# Side-chain swaps in a nanobody against TcmI

The target is the tetracenomycin polyketide synthesis protein TcmI from *Streptomyces*.

Target sequence: MMNMRSMVTVSKMDHNSIPEVSKLFTEFDSTEIPNLIGLCRRQLFVHDDVQIHLYDFAEQADQSALAKVKGDPRMARLSMDLKPFVAPYDPETWNSPADSAAFCFYDWQDEPIENAGRTDTTVTVTRMDQASIPAVTSIFRESDSTESPRSMGTRRRQLFAYRDLCIHIQDHDGSDGADIAQKAASDIWFGKVVRDLPELADQKPTTDGHASRFYGWVAP

Starting nanobody, numbered sequentially along the chain: QVQLQESGGGLVQAGGSLRLSCTTSGRLPDNIVLSWFRQAPGEEREFVGAISRSSDLTDYADSVKGRFTISRDNAKNTFYLQMNSLKTEDTAVYYCAAVPVGIPFPGFSLVYWGQGTQVTVSS

The two are predicted to dock like this:
């Protein structure tokens, strides 16, 4: 049984780039590098022109993961090969690779997730003023202290902030129930947030914010 | 802050050899990979090869594997591209680059480029 530490990056990507980006990561993830840095799972999602890149590391993986890959030329090659397809989300405020990283402001888990590679992940992207983070956090903390997440099949909920976006990530038991879980997660989001934070009331329900997974990799 | 300057380009006959040098200035962070790229007229810039700053790990494009070798001399802050068995299709402007690597890895980075040096391979 293993807890995972997640990282999220946000970028811009044309939907037509999915085949080439998927190919590049397939080739890279066939090397030993993901295992050397303790990566358990990689997932790529797209909604409109926004790419969400979810990294799941083993909790015991230390912050020296960068040291294990520093100087590996295959990292530089991947970075350069991706350059025609992936761009900063907001070029005017981007000054370094760290500026693509989203900030995790809420992380809830019912029980440690067994076989992390077998959970289904759903991602919803909505607009959010970061001043709303404390209120959104309180709403989900209250809801997740009840039976609500279990009744919806949710095992983990993470909320990330990036610029004007909130990225809502859920892991749940079940392989083919992702559409149901994602709809339920969106309904909880809108039901709780819209009701209690009227300034967010113009956000659209469910499918307008759903991101489609186009690439997945799980450590052997 | 990191600055790069190529030297050693020129005209060479097919089958010949040429060595390019790239001198770096400024302190190189541990997360930088030293790389060579090239650009032929009317073509996009393409990867040639790369070497780790701190180890002997290398990577090469298939088109140059076995013919080109990258090495470095840390005492001189210089790295090299040894080009052997040159072909006319190797004609291009060659650029050295310092490419940051790391996590998160968004698929783009702030690459430090040299100014380029012309290599022309005549038949």
């Amino acid at each position: 049984m293993m807890n995972m530490r997640s990282m999220v990056t946000v970028s811009k990507m044309d939907h037509n780039s999915i085949p080439e980006v998927s190919k590049l990561f397939t080739e890279f993830d066939s090397t030993e590098i993901p295992n050397l840095i303790g990566l358990c799972r990689r997932q790529l999602f797209v909604h409109d022109d926004v790419q969400i890149h979810l990294y799941d590391f083993a909790e015991q993986a230390d912050q020296s993961a960068l040291a294990k890959v520093k100087g590996d030329p295959r990292m530089a090659r991947l970075s350069m090969d991706l350059k025609p397809f992936v761009a900063p989300y907001d070029p005017e405020t981007w000054n370094s690779p760290a500026d693509s990283a989203a900030f995790c402001f809420y992380d809830w888990q019912d029980e440690p997730i067994e076989n992390a590679g077998r959970t289904d992940t759903t991602v919803t992207v909505t607009r959010m003023d970061q001043a709303s983070i404390p209120a959104v956090t309180s709403i989900f903390r209250e809801s997740d202290s009840t039976e609500s997440p279990r009744s919806m099949g949710t095992r983990r909920r993470q909320l990330f902030a990036y610029r004007d976006l909130c990225i809502h990530i859920q892991d749940h038991d079940g392989s083919d129930g992702a559409d149901i879980a994602q709809k339920a997660a969106s309904d909880i989001w809108f039901g709780k947030v819209v009701r209690d934070l009227p300034e967010l009331a113009d956000q659209k329900p469910t499918t307008d914010g759903h991101a489609s997974r186009f690439y997945g990799w799980v450590a052997p | 802050q990191v600055q790069l300057q190529e030297s050693g380009g020129g005209l060479v006959q097919a089958g010949g050899s040429l060595r390019l040098s790239c001198t770096t200035s400024g302190r190189l962070p541990d997360n930088i990979v030293l790389s060579w790229f090239r650009q032929a007229p009317g073509e996009e810039r393409e990867f040639v090869g790369a070497i780790s700053r701190s180890s002997d790990l290398t990577d090469y494009a298939d088109s140059v594997k076995g013919r080109f070798t990258i090495s470095r001399d840390n005492a001189k802050n210089t790295f090299y591209l040894q080009m052997n068995s040159l072909k006319t299709e190797d004609t291009a402007v060659y650029y050295c680059a310092a490419v940051p690597v790391g996590i998160p890895f968004p698929g783009f980075s702030l690459v430090y480029w040299g100014q380029g040096t012309q290599v022309t391979v005549s038949s």

All structures and binding effects are computed predictions, not measurements.

## Mutant 1: L57F/S109R

Binder L57, in CDR2, rests on target P73, while S109, in CDR3, grazes target S79 and W94. If L57F/S109R were made, binding would probably be compromised. The mutant cannot be placed reliably on the target, so the starting design remains the incumbent. Both side chains grow, which suggests crowding, but either swap could be responsible.

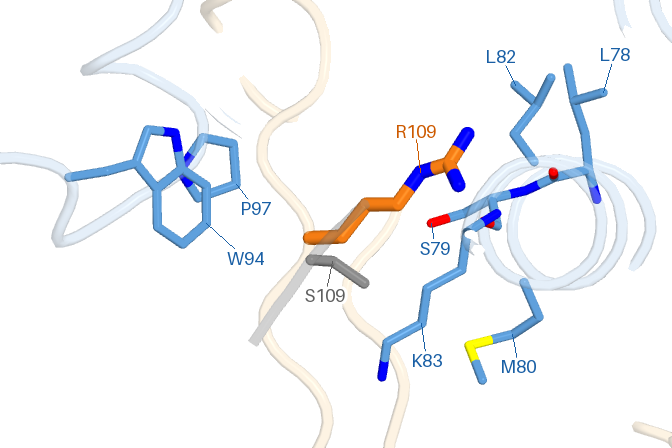
S109R overlaid on the incumbent's pose, with the old side chain gray, the new one orange and target residues, including S79 and W94, blue. Dashes in these pictures mark polar contacts in a single prediction; a bond that most other predictions lack is treated as absent in the text.

## Mutant 2: L57T/G107D/F108L

Here L57T/G107D/F108L is examined. Binder L57 contacts target P73; in CDR3, G107 skims target S79, L82 and K83, and F108 lies against target loop residues V86, A87, P88 and W94. Predicted binding is diminished, and the incumbent stands. No dependable pose emerges. Lost glycine flexibility or reduced nonpolar surface at 57 or 108 may contribute.

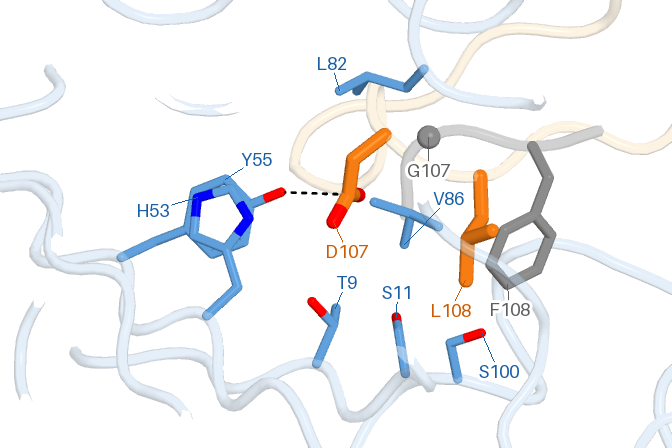
F108L and G107D with target residues including Y55, L82 and V86.

## Mutant 3: V33Q/D59G/F108M

Binder V33, in CDR1, touches target G71, P73 and A76. D59, in CDR2, forms a salt bridge with target R77, and F108 meets the target loop around P88. The V33Q/D59G/F108M mutant should bind less tightly than the incumbent and is dropped. Its placement is uncertain. Glycine cannot keep the salt bridge, a plausible cost, though the other swaps may matter too.

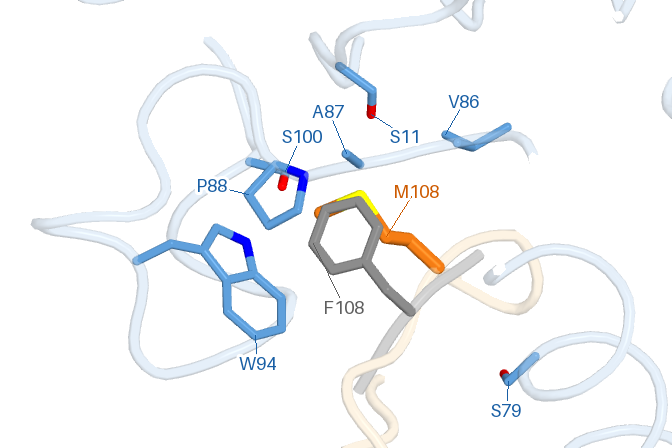
F108M with target residues including V86, A87, P88 and W94.

## Mutant 4: V33N/S52L

The change is V33N/S52L, where binder V33 sits against target G71, P73 and A76, and S52, in CDR2, hydrogen-bonds to the backbone of target G71. The expected effect is a looser hold, so neither swap is kept. No trustworthy pose is found. Leucine lacks serine's hydroxyl, and asparagine makes a nonpolar contact polar; either could spoil the fit.

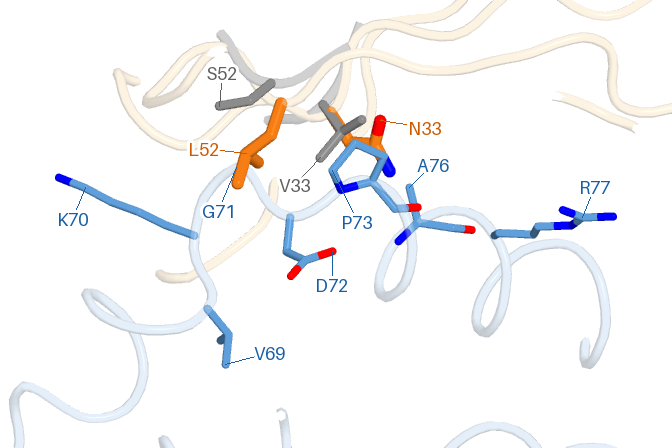
V33N/S52L overlaid on the incumbent's pose, with target G71, P73 and A76.

## Mutant 5: P104F/F108T

In CDR3, binder P104 contacts target strand residues M7 and T9, while F108 covers target V86, A87, P88 and W94. If P104F/F108T were made, binding would probably be improved, and this mutant becomes the incumbent.

F104 keeps proline's partners and adds target Y55, and neighbouring binder F105 gains target F25 and F28. T108 retains only target P88. Added aromatic packing may outweigh the reduced loop contact, although neither swap is tested alone.

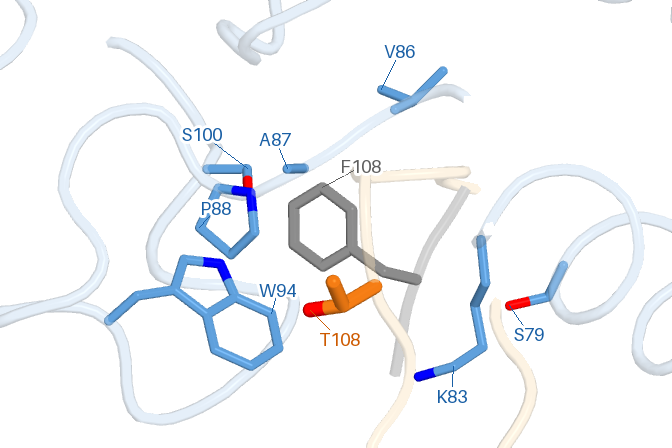
F108T with target residues including V86, P88 and W94.

## Mutant 6: V99I/T108F

Binder V99, in CDR3, leans on target helix residues A76 and M80, and T108 touches target P88. The V99I/T108F mutant should bind far more tightly than the incumbent, which it replaces, carrying P104F forward.

I99 meets the same helix residues with a slightly larger side chain. The restored F108 now contacts target K83 instead of its original loop partners. Fuller nonpolar packing is a plausible reason, but the credit cannot be divided between the swaps.

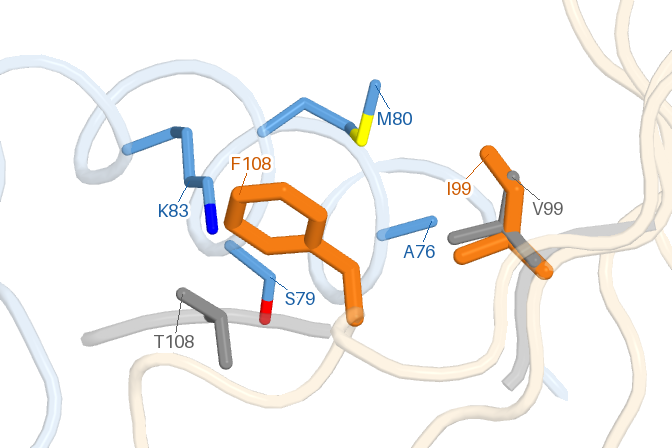
T108F and V99I with target A76, M80 and K83, the previous binder overlaid on the new pose.

## Mutant 7: L57V/D59L

Here L57V/D59L is examined. Binder L57 lies against target D72 and P73, while D59 touches P73 and pairs with target R77. Predicted binding is greatly diminished, and the incumbent stays.

V57 retains only target P73. L59 contacts target P73, R74 and R77 but offers the arginines no countercharge. Binder F104 also trades target T9 and Y55 for F57. The missing salt bridge is a likely contributor, consistent with mutant 3, although D59 never changes alone.

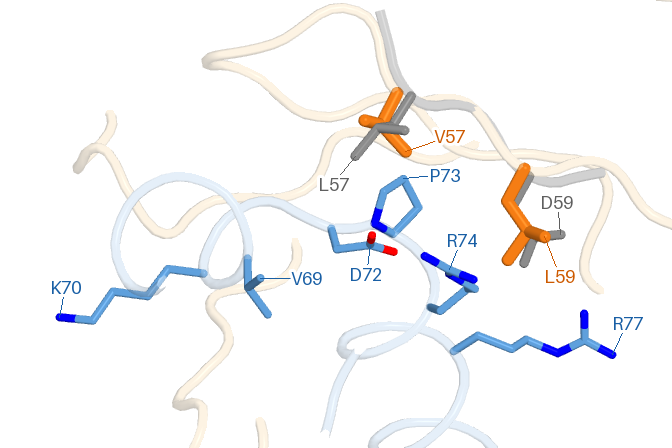
D59L and L57V with target D72, P73, R74 and R77.

## Mutant 8: P29N/S109P/L110K

The change is P29N/S109P/L110K. Binder P29 (CDR1) and L110 (CDR3) have no lasting target contact, and S109 brushes target W94 and P97. The modelled hold is tighter, and all three swaps enter the incumbent.

P109 settles against target S79, while N29 and K110 remain out of steady contact. Binder F104 leaves target M7 and gains I37 and F57, and binder V101 gains target G71. Proline may stiffen CDR3 in a favorable shape, though indirect effects of the other swaps remain possible.

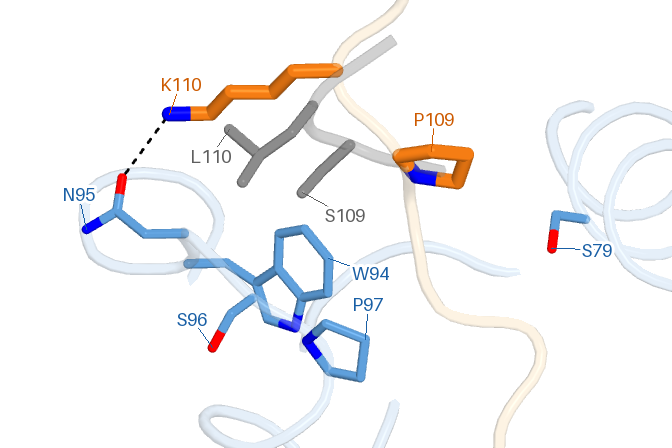
S109P and L110K with target residues including S79, W94 and P97.

## Mutant 9: I32Y/R53W/G102D

Binder I32 (CDR1) and R53 (CDR2) make no persistent target contact, and G102 (CDR3) only grazes target M75. If I32Y/R53W/G102D were made, binding would probably be about the same, so the incumbent is retained.

D102 reaches target P97 and binder I103 gains target L66 and V69, without evident benefit. Neither Y32 nor W53 engages the target, which may explain why their rings are tolerated.

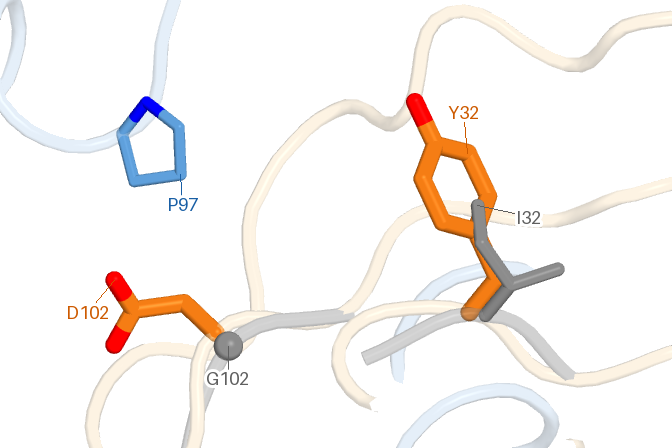
G102D and I32Y with target P97.

## Mutant 10: I32Y/G102D/F105R

Here I32Y/G102D/F105R is examined. Binder I32 has no stable partner, G102 skims target M75, and F105 rests on target strand residues M7, T9 and Y55. Predicted binding is essentially unaffected, and the swaps are not adopted.

Y32 and D102 engage the target little or not at all. R105 keeps target M7 and Y55 and reaches P97. Arginine's long chain and flat end group may partly stand in for the ring.

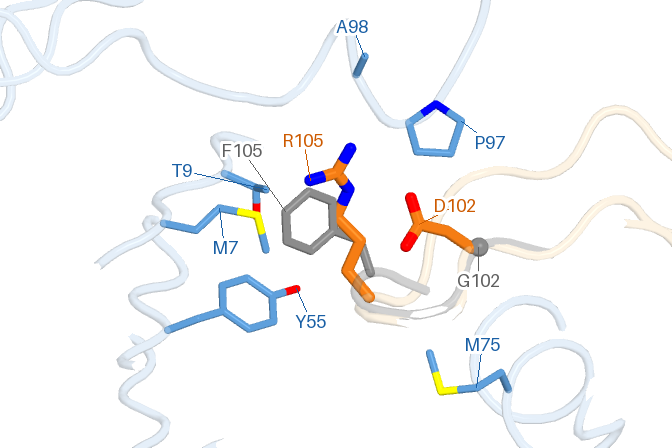
F105R and G102D with target M7, Y55, M75 and P97.

## Mutant 11: S54R/F108R

Binder S54, in CDR2, lightly touches target K70, and in this incumbent F108 again lies against target V86, A87, P88 and W94. The S54R/F108R mutant should bind far less tightly than the incumbent and is discarded.

No reliable pose is obtained. R108 would bring charge to a nonpolar patch, and R54 could repel target K70; either might account for the loss.

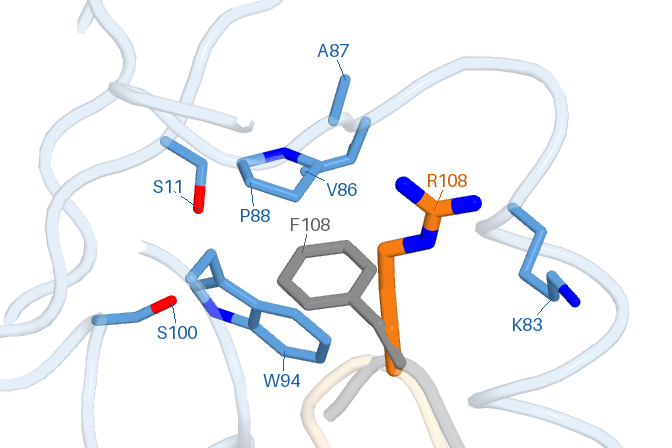
F108R with target K83, V86, P88 and W94.

## Mutant 12: I51N/F104M/P106S

The change is I51N/F104M/P106S. Binder I51, in CDR2, brushes target P73, and F104 contacts target I37, F57 and L66. Binder P106 nestles against target helix residues M75, L78, S79 and L82, its backbone hydrogen-bonding to S79. The computed hold is looser, leaving the incumbent in place.

N51 still brushes target P73, but M104 shifts to target M7, T9 and Y55, and S106 leaves the helix, merely grazing target S11, V86 and S100. Binder S52 also loses its hydrogen bond to target G71. The loop appears to seat less well once both rings are gone.

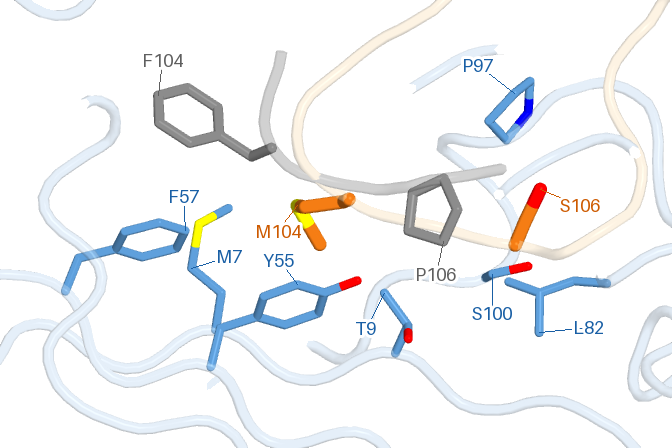
F104M and P106S with target M7, Y55, F57 and L82.

## Mutant 13: N31L/V33I/F108L

In CDR1, binder N31 touches target K70, and V33 meets target G71, P73 and A76; binder F108 occupies the target patch around P88 and W94. If N31L/V33I/F108L were made, binding would probably be severely compromised, so the incumbent stands.

Without a credible pose, contacts cannot explain the result. Position 33 may have little spare room, and F108L also appears in mutant 2, but no swap is isolated.

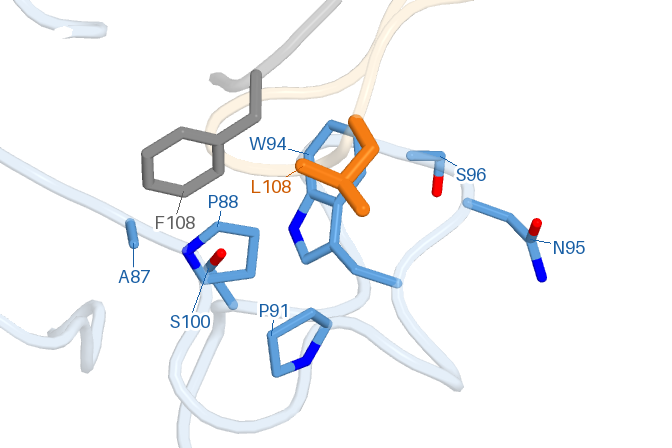
F108L overlaid on the incumbent's pose, with target A87, P88 and W94.

## Mutant 14: D30S/V101H/K110N

Here D30S/V101H/K110N is examined. Binder D30 (CDR1) contacts target K70, V101 (CDR3) sits on target G71, M75 and A76, and K110 has no regular partner. Predicted binding is diminished, and the swaps are dropped.

S30 only skims target K70 and G71, and N110 grazes target N95. H101 contacts target K70, G71 and M75 and hydrogen-bonds to the G71 backbone, but loses A76. The new bond may not repay the loss of valine's nonpolar fit and of the negative charge near K70.

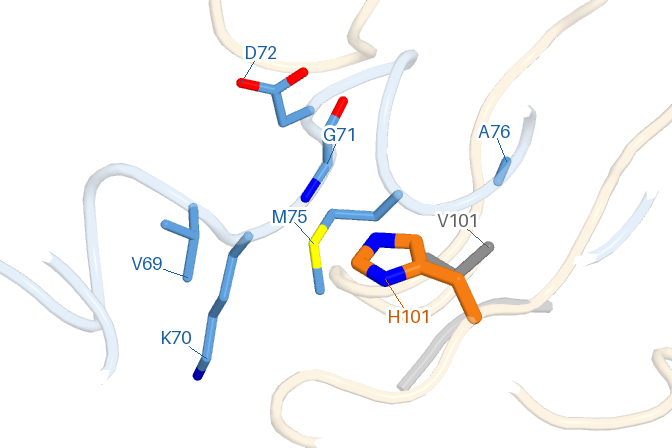
V101H with target K70, G71, M75 and A76.

## Mutant 15: P100K/G102D

In CDR3, binder P100 makes no sustained target contact, and G102 lightly touches target M75. The P100K/G102D mutant should bind about as well as the incumbent, which is kept.

Neither new side chain engages the target steadily. Binder F104 loses target I37 but gains M7 and a backbone hydrogen bond to Y55, while binder F105 loses Y55. These shifts may roughly cancel.

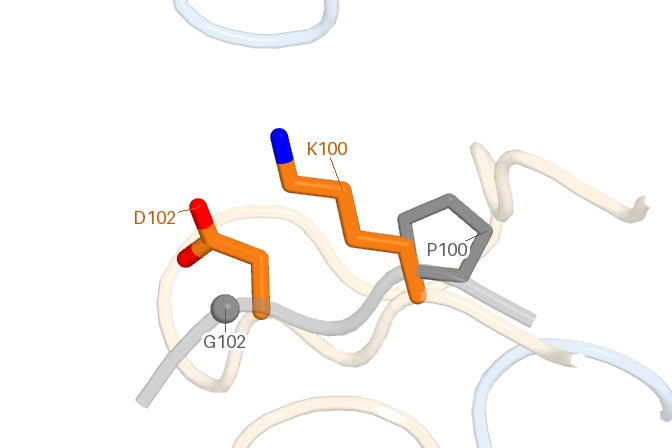
G102D and P100K, with no target residue near enough to be drawn.

## The final design and what the predictions favor

The best design is mutant 8, which carries P29N/V99I/P104F/S109P/L110K and is predicted to bind far better than the start.

Final sequence: QVQLQESGGGLVQAGGSLRLSCTTSGRLNDNIVLSWFRQAPGEEREFVGAISRSSDLTDYADSVKGRFTISRDNAKNTFYLQMNSLKTEDTAVYYCAAIPVGIFFPGFPKVYWGQGTQVTVSS

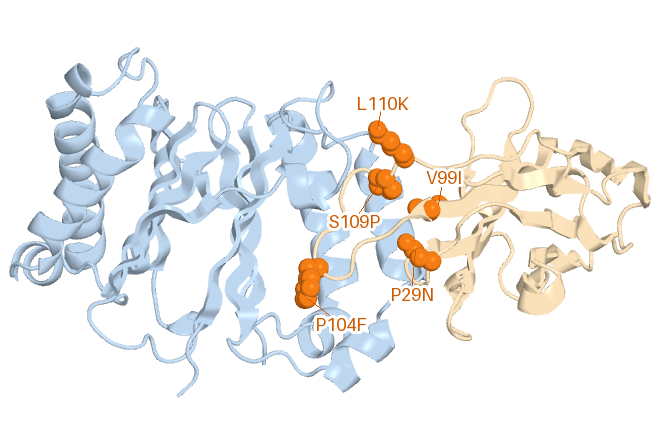
The final complex, with the target pale blue, the binder pale orange and side chains that differ from the start as orange spheres.

The predictions favor a largely nonpolar CDR3. Aliphatic binder residues I99 and V101 and prolines 106 and 109 line the target helix from M75 to L82, supported at target M80 by binder F37 and V111. An aromatic F104 reaches target I37, F57 and L66, and F108 covers target V86, A87, P88 and W94. Outside CDR3, the favored binder keeps a compact V33 and a nonpolar L57 on target P73, the S52 hydroxyl at target G71, and an acidic D59 opposite target R77.

Because swaps come in groups, these preferences are inferences. Binder positions 32, 53, 100, 102 and 105 tolerate the swaps tried, without predicted gain. The predictions disfavor combinations that replace V33, remove the charge at 59, or make 101 or 106 polar. Those with leucine, methionine or arginine at 108 also fare poorly, although threonine there is accommodated alongside P104F.